Mutating a nanobody against a bacterial aldolase

The target is aldolase from Alphaproteobacteria bacterium MarineAlpha5_Bin9.

Target sequence: MNTFDERKKGFEAKYINDQESEFKIRAKRNKLIGLWAAEIIKPSNVDEYVKQVRLSDLEEPGDEDIIKKLLDDFENSSQKISRNVIEEKLIELENLASEEFFNKKNN

Starting nanobody, numbered sequentially along the chain: QVQLVESGGGLVQPGRSLRLSCAASGYISDFPGMAWYRQAPGKQRELVASILLAVDKNYADSVKGRFTISRDNGKNTVYLQMNSLKPEDTAVYYCNVRLKDYWGQGTQVTVSS

Nothing here has been measured in a lab, so every structure and every change in binding is a computed prediction.

Step 1 mutates the nanobody from D to N at position 56, in CDR2, and from L to I at position 99, in CDR3. Predicted affinity falls sharply. Binder D56 forms salt bridges with target K28 and K31, which a neutral asparagine cannot do, while binder L99 rests against target N95, L96 and E99. The variant has no reliable placement on the target, so the lost charge is only a plausible cause. The starting design remains the parent sequence.

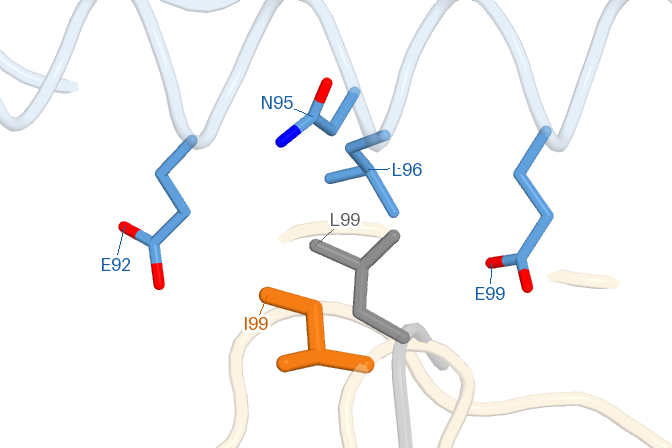
L to I at position 99, overlaid on the parent's pose near target E92, N95, L96 and E99, with the old side chain gray, the new one orange and target residues blue. Only one of the repeated predictions is pictured each time, with dashes for its possible hydrogen bonds; some don't hold up in repeat predictions, and the text doesn't count them.

Step 2 brings D to V at position 30, in CDR1, and R to M at position 98, in CDR3. This design is predicted to bind better and becomes the parent sequence. Neither residue at position 30 touches the target consistently. Binder M98 gives up arginine's salt bridges to target E99 and E100 but lies against both glutamates and L96, so a flexible, nonpolar chain may suit their carbon atoms. Elsewhere, binder Y37 gains packing and L47 a backbone hydrogen bond with target N103, while binder N58 loses its bond to target K28. Either mutation could be responsible.

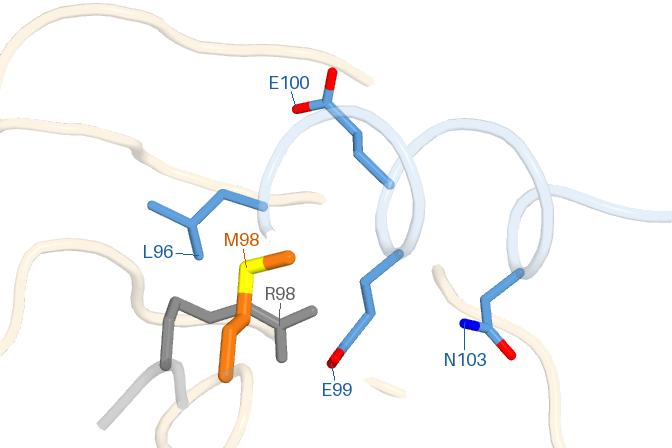
R to M at position 98, beside target L96, E99, E100 and N103.

Step 3 tries G to Y at position 33, in CDR1, with L to I at position 52, in CDR2. The pair is predicted to bind far worse. In the parent sequence, G33 grazes target L96 and L52 leans on target L32. No dependable structure emerges, but a large ring may not fit in glycine's place, and isoleucine's earlier branch could disturb the packing.

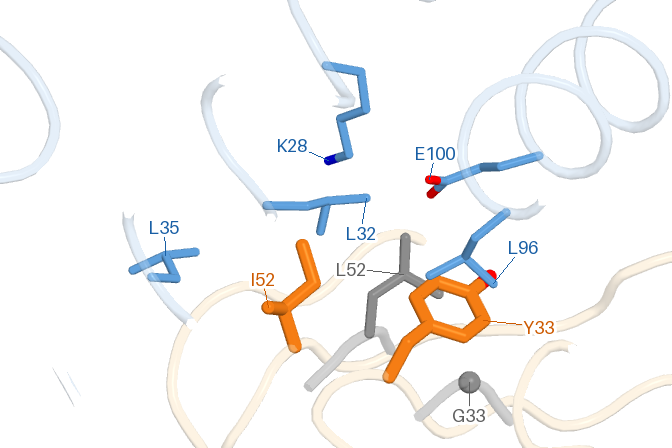
L to I at position 52 and G to Y at position 33, near target L32, L35 and L96.

Step 4 makes two CDR3 mutations, N to Y at position 96 and L to E at position 99. Predicted affinity drops steeply. Binder N96 only brushes target E99, whereas binder L99 sits against target N95, L96 and E99. The new contacts are uncertain, though a glutamate could be repelled by this acidic helix.

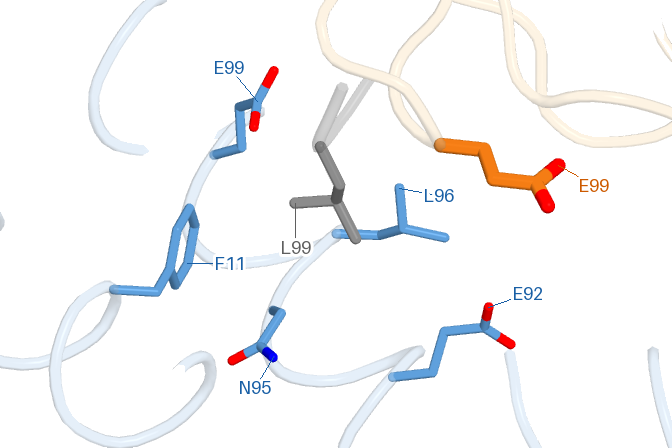
L to E at position 99, superimposed on the parent's pose beside target E92, N95, L96 and E99.

With V to Y at position 55, in CDR2, and L to G at position 99, step 5 is predicted to bind much worse. Binder V55 makes only glancing contact with target L35. Glycine removes the side chain that meets target N95 and L96 and may loosen CDR3, although the modelled complex is too uncertain to show it.

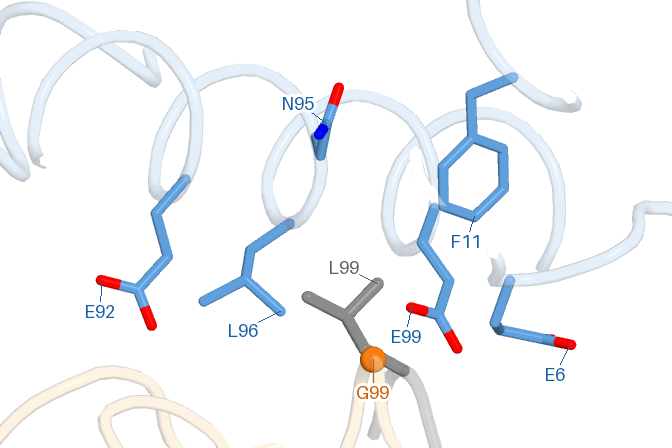
L to G at position 99, with target E92, N95, L96 and E99 among the residues drawn.

Step 6 combines Y to L at position 59, in CDR2, with M to F at position 98. Predicted affinity falls. Either residue at 59 scarcely reaches target K104, and binder F98 meets target L96, E99 and E100 as methionine does. Farther away, framework hydrogen bonds rearrange, binder P32 loses target E92, and binder L53 loses target W36. The rigid ring may nudge the nanobody off those contacts.

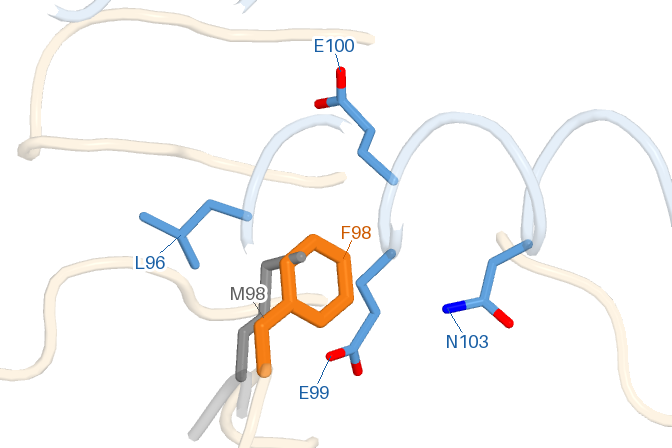
M to F at position 98, next to target L96, E99, E100 and N103.

In step 7, CDR2 takes L to M at position 53 and N to R at position 58. The result is a large fall in predicted affinity. Binder L53 nestles against the target's hydrophobic L32, W36 and L93, and methionine misses L93. Binder R58 touches target E100 and K104 but lacks asparagine's hydrogen bonds to them. Both longer side chains seem to fit less precisely, and the framework also loses its packing against target N103.

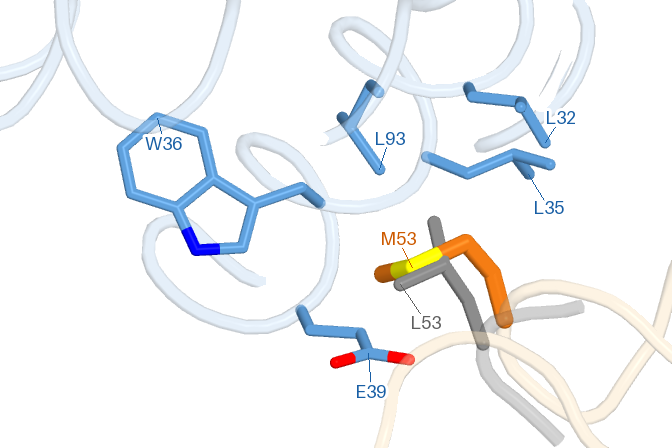
L to M at position 53, among target L32, L35, W36 and L93.

Step 8 introduces P to T at position 32, in CDR1, and M to K at position 98. This variant is predicted to bind far worse. Binder P32 lies against target E92 and L96, while threonine holds no lasting contact. Binder K98 restores salt bridges to target E99 and E100, and binder F31 picks up target W36 and E39. Those gains apparently cannot offset the packing lost at proline and in the framework.

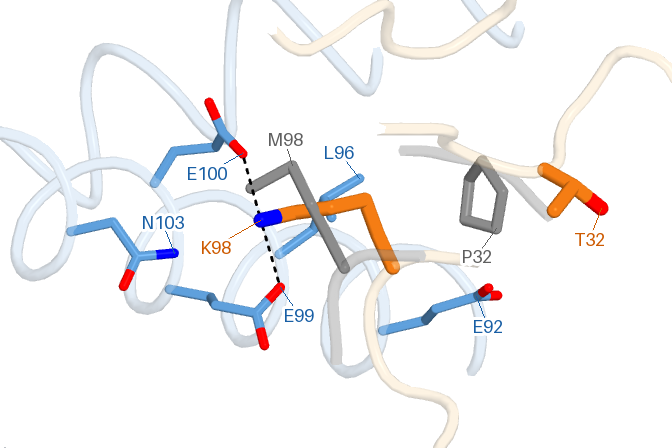
M to K at position 98 and P to T at position 32, with target E92, L96, E99 and E100.

Step 9 pairs D to Y at position 56 with L to M at position 99. Predicted affinity falls a long way, and the binding position becomes unclear. Tyrosine would relieve the like-charge approach of binder D56 to target E100, but at the price of the salt bridges to target K28 and K31. That looks like a poor trade, though methionine may contribute too.

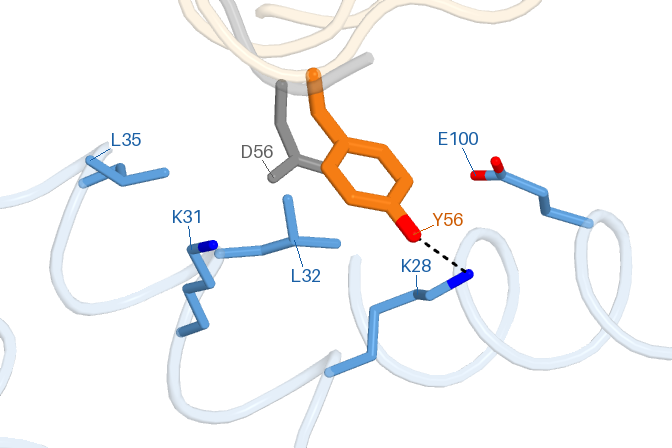
D to Y at position 56, near target K28, K31, L32 and E100.

Step 10, L to F at position 53 plus L to R at position 99, is predicted to bind much worse. Both binder leucines touch hydrophobic target residues, L53 at L32, W36 and L93, and L99 at L96. The bulkier replacements may crowd these sites, but there is no trustworthy arrangement to inspect.

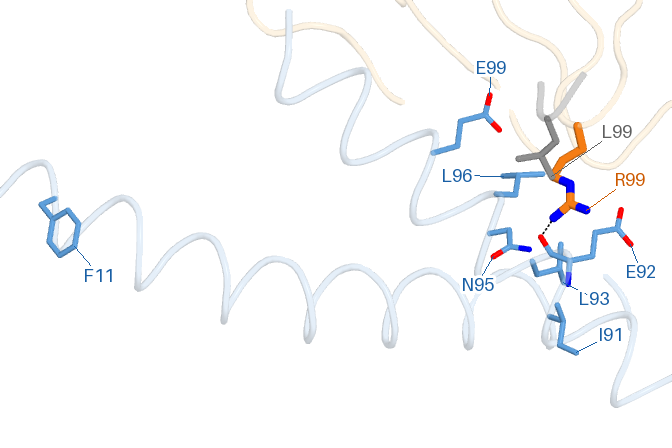
L to R at position 99, alongside target E92, L93, N95, L96 and E99.

Step 11 tests N to H at position 58 and M to K at position 98. Predicted affinity drops heavily, with no settled binding mode. Histidine may fail to reproduce the hydrogen bonds from binder N58 to target E100 and K104. As in step 8, a lysine at the position facing target E99 and E100 is not enough to rescue the pair.

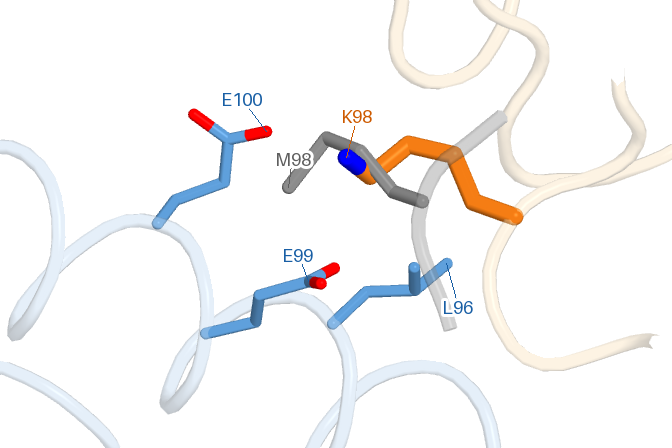
M to K at position 98, by target L96, E99 and E100.

The mutations in step 12 are L to Y at position 53 and D to E at position 56. Together they are predicted to make the nanobody bind far worse. Tyrosine brings bulk and a hydroxyl to the greasy patch at target L32, W36 and L93. Glutamate keeps the charge that pairs with target K28 and K31 but holds it farther out. Either could spoil the fit, and the new contacts are unresolved.

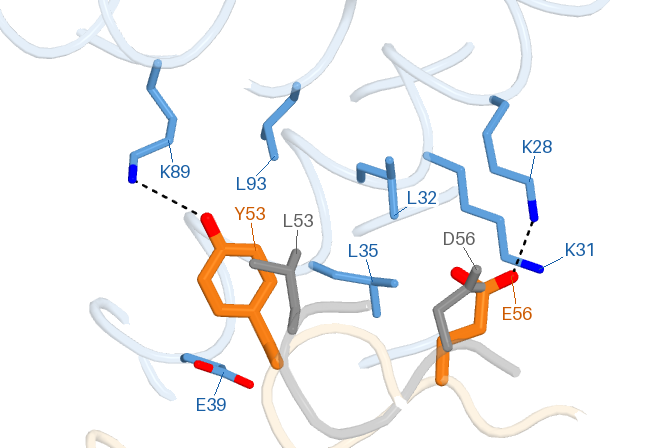
D to E at position 56 and L to Y at position 53, near target K28, K31, L32 and L93.

Step 13 makes N to S at position 96 and L to N at position 99. Predicted affinity rises, and both mutations join the parent sequence. Binder N96 hardly reaches target E99, and serine has no persistent contact. Binder N99 keeps leucine's packing against target N95 and L96 and the backbone hydrogen bond to target E99, but no longer packs against that glutamate. Binder M98 also slips off target L96. These contacts do not explain the gain, though a polar group of roughly leucine's shape may suit this partly polar surface.

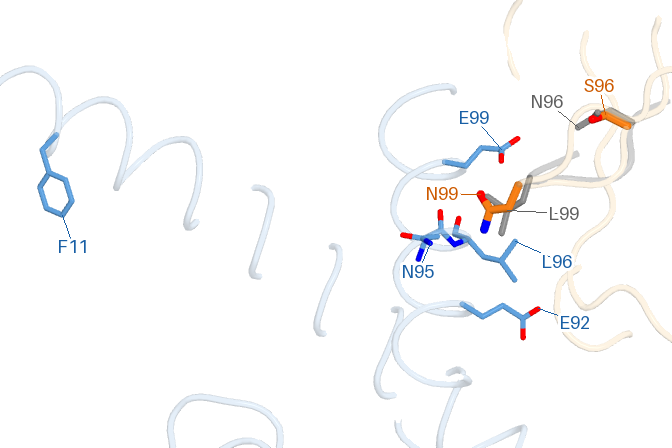
L to N at position 99 and N to S at position 96, with target E92, N95, L96 and E99.

Step 14 puts S to A at position 50 and D to G at position 56 into CDR2. The design is predicted to bind far worse than the new parent sequence. Alanine lacks the hydroxyl with which binder S50 bonds to target E100, and glycine cannot bridge to target K28 and K31. Losing these polar anchors may be why no clear docking position is found.

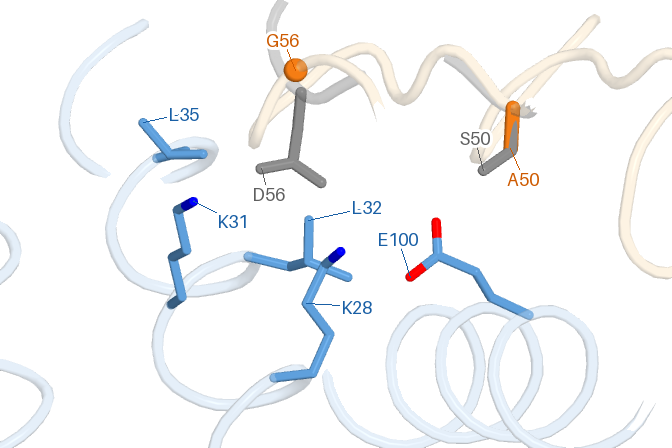
D to G at position 56 and S to A at position 50, laid over the parent's pose near target K28, K31, L32 and E100.

After M to N at position 98 and N to V at position 99 in step 15, predicted affinity falls sharply. Binder M98 stretches along target E99 and E100, which a shorter, polar asparagine may cover poorly. Valine branches right beside the backbone and could strain the backbone bond to target E99. Neither idea can be checked against a reliable structure.

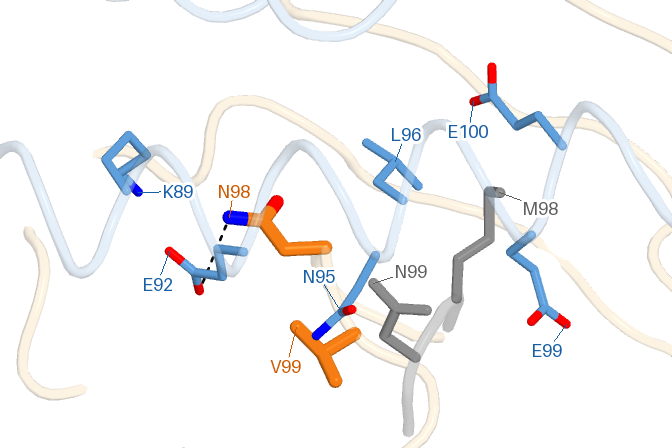
N to V at position 99 and M to N at position 98, beside target N95, L96, E99 and E100.

Step 16 couples M to I at position 98 with the same N to V at position 99. It too is predicted to bind much worse, although with isoleucine the complex can be modelled. Both new side chains pack only against target L96, and position 99 loses its backbone bond to target E99. Binder Y37 also loses its bond to that glutamate, and binder P32 leaves target E92 and L96. Despite some new contacts elsewhere, adjacent beta-branched residues seem to sit badly on this helix.

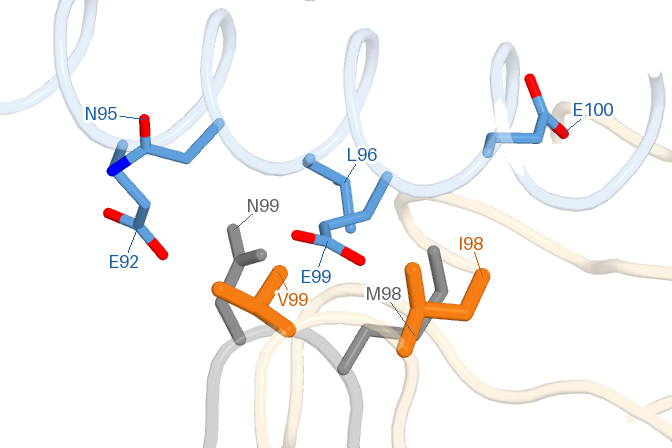
N to V at position 99 and M to I at position 98, with target E92, N95, L96, E99 and E100.

Step 17 applies P to F at position 32 and N to D at position 58. A steep fall in predicted affinity follows, leaving the geometry in doubt. Binder N58 hydrogen bonds to target E100, whereas a charged aspartate cannot donate that bond and would probably repel the glutamate. Phenylalanine may also be too large for proline's spot against target E92 and L96.

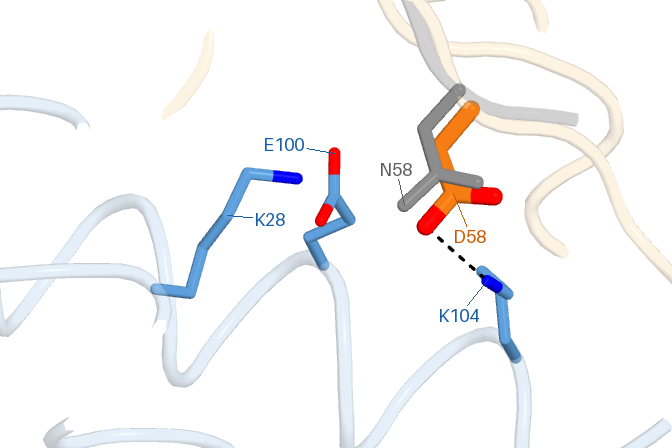
N to D at position 58, near target K28, E100 and K104.

Step 18 carries L to H at position 52 and N to T at position 99, and is predicted to bind far worse. Histidine puts a polar ring where binder L52 meets target L32 and L96. Threonine, like valine, branches close to the backbone that bonds to target E99. Both are possible causes, as the variant cannot be placed with confidence.

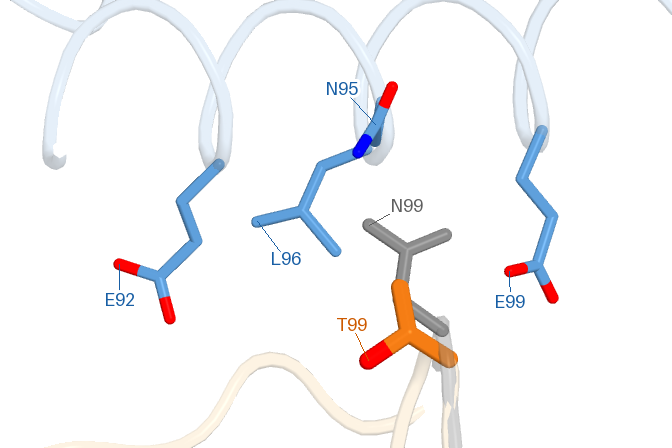
N to T at position 99, set on the parent's pose by target E92, N95, L96 and E99.

Step 19 tries S to P at position 50 with Y to G at position 59. Predicted affinity falls greatly, and no convincing complex forms in the model. Proline removes the hydroxyl that bonds to target E100. Binder Y59 only skims target K104, but proline and glycine could both destabilize the strands supporting CDR2.

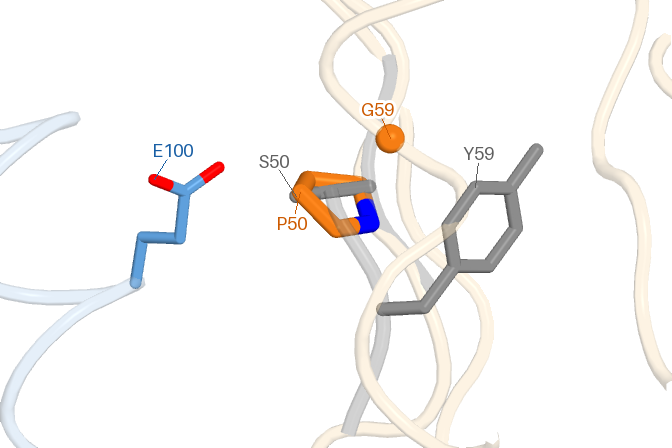
S to P at position 50 and Y to G at position 59, overlaid on the parent's pose with target E100.

The best design overall comes from step 13 and is predicted to bind far better than the starting nanobody. It carries D to V at position 30, N to S at position 96, R to M at position 98 and L to N at position 99.

Final sequence: QVQLVESGGGLVQPGRSLRLSCAASGYISVFPGMAWYRQAPGKQRELVASILLAVDKNYADSVKGRFTISRDNGKNTVYLQMNSLKPEDTAVYYCSVMNKDYWGQGTQVTVSS

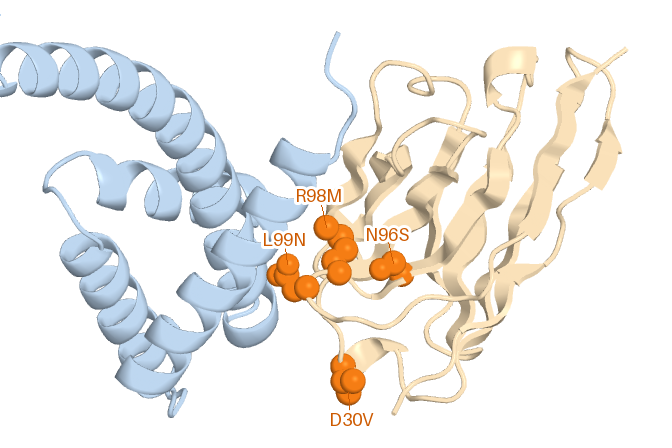
The whole final complex, with the target pale blue, the binder pale orange and the side chains that differ from the start as orange spheres.

Because the mutations come in pairs, what this target wants at any single position is an inference. For its hydrophobic surface, the predictions favor moderately sized nonpolar residues: binder L52 against target L32 and L96, binder L53 against target L32, W36 and L93, and binder P32 against target E92 and L96.

Around that surface they favor short polar side chains. Binder D56 pairs with target K28 and K31, binder S50 bonds to target E100, and binder N58 bonds to target E100 and K104. The framework takes part as well, with Y37 meeting target E99 and N103, and L47 meeting target N103 and K104. In CDR3, the favored combination is a flexible methionine at 98, lying along target E99 and E100 without needing a salt bridge, and an asparagine at 99 that preserves the backbone bond to target E99.

The predictions disfavor designs that put aromatic rings at binder positions 32, 33, 52, 53 or 98, beta-branched residues at 98 or 99, or any of the tested replacements at S50, D56 and N58. They favor keeping the CDR2 contacts intact and matching the shape of the target's helices over simply adding opposite charge.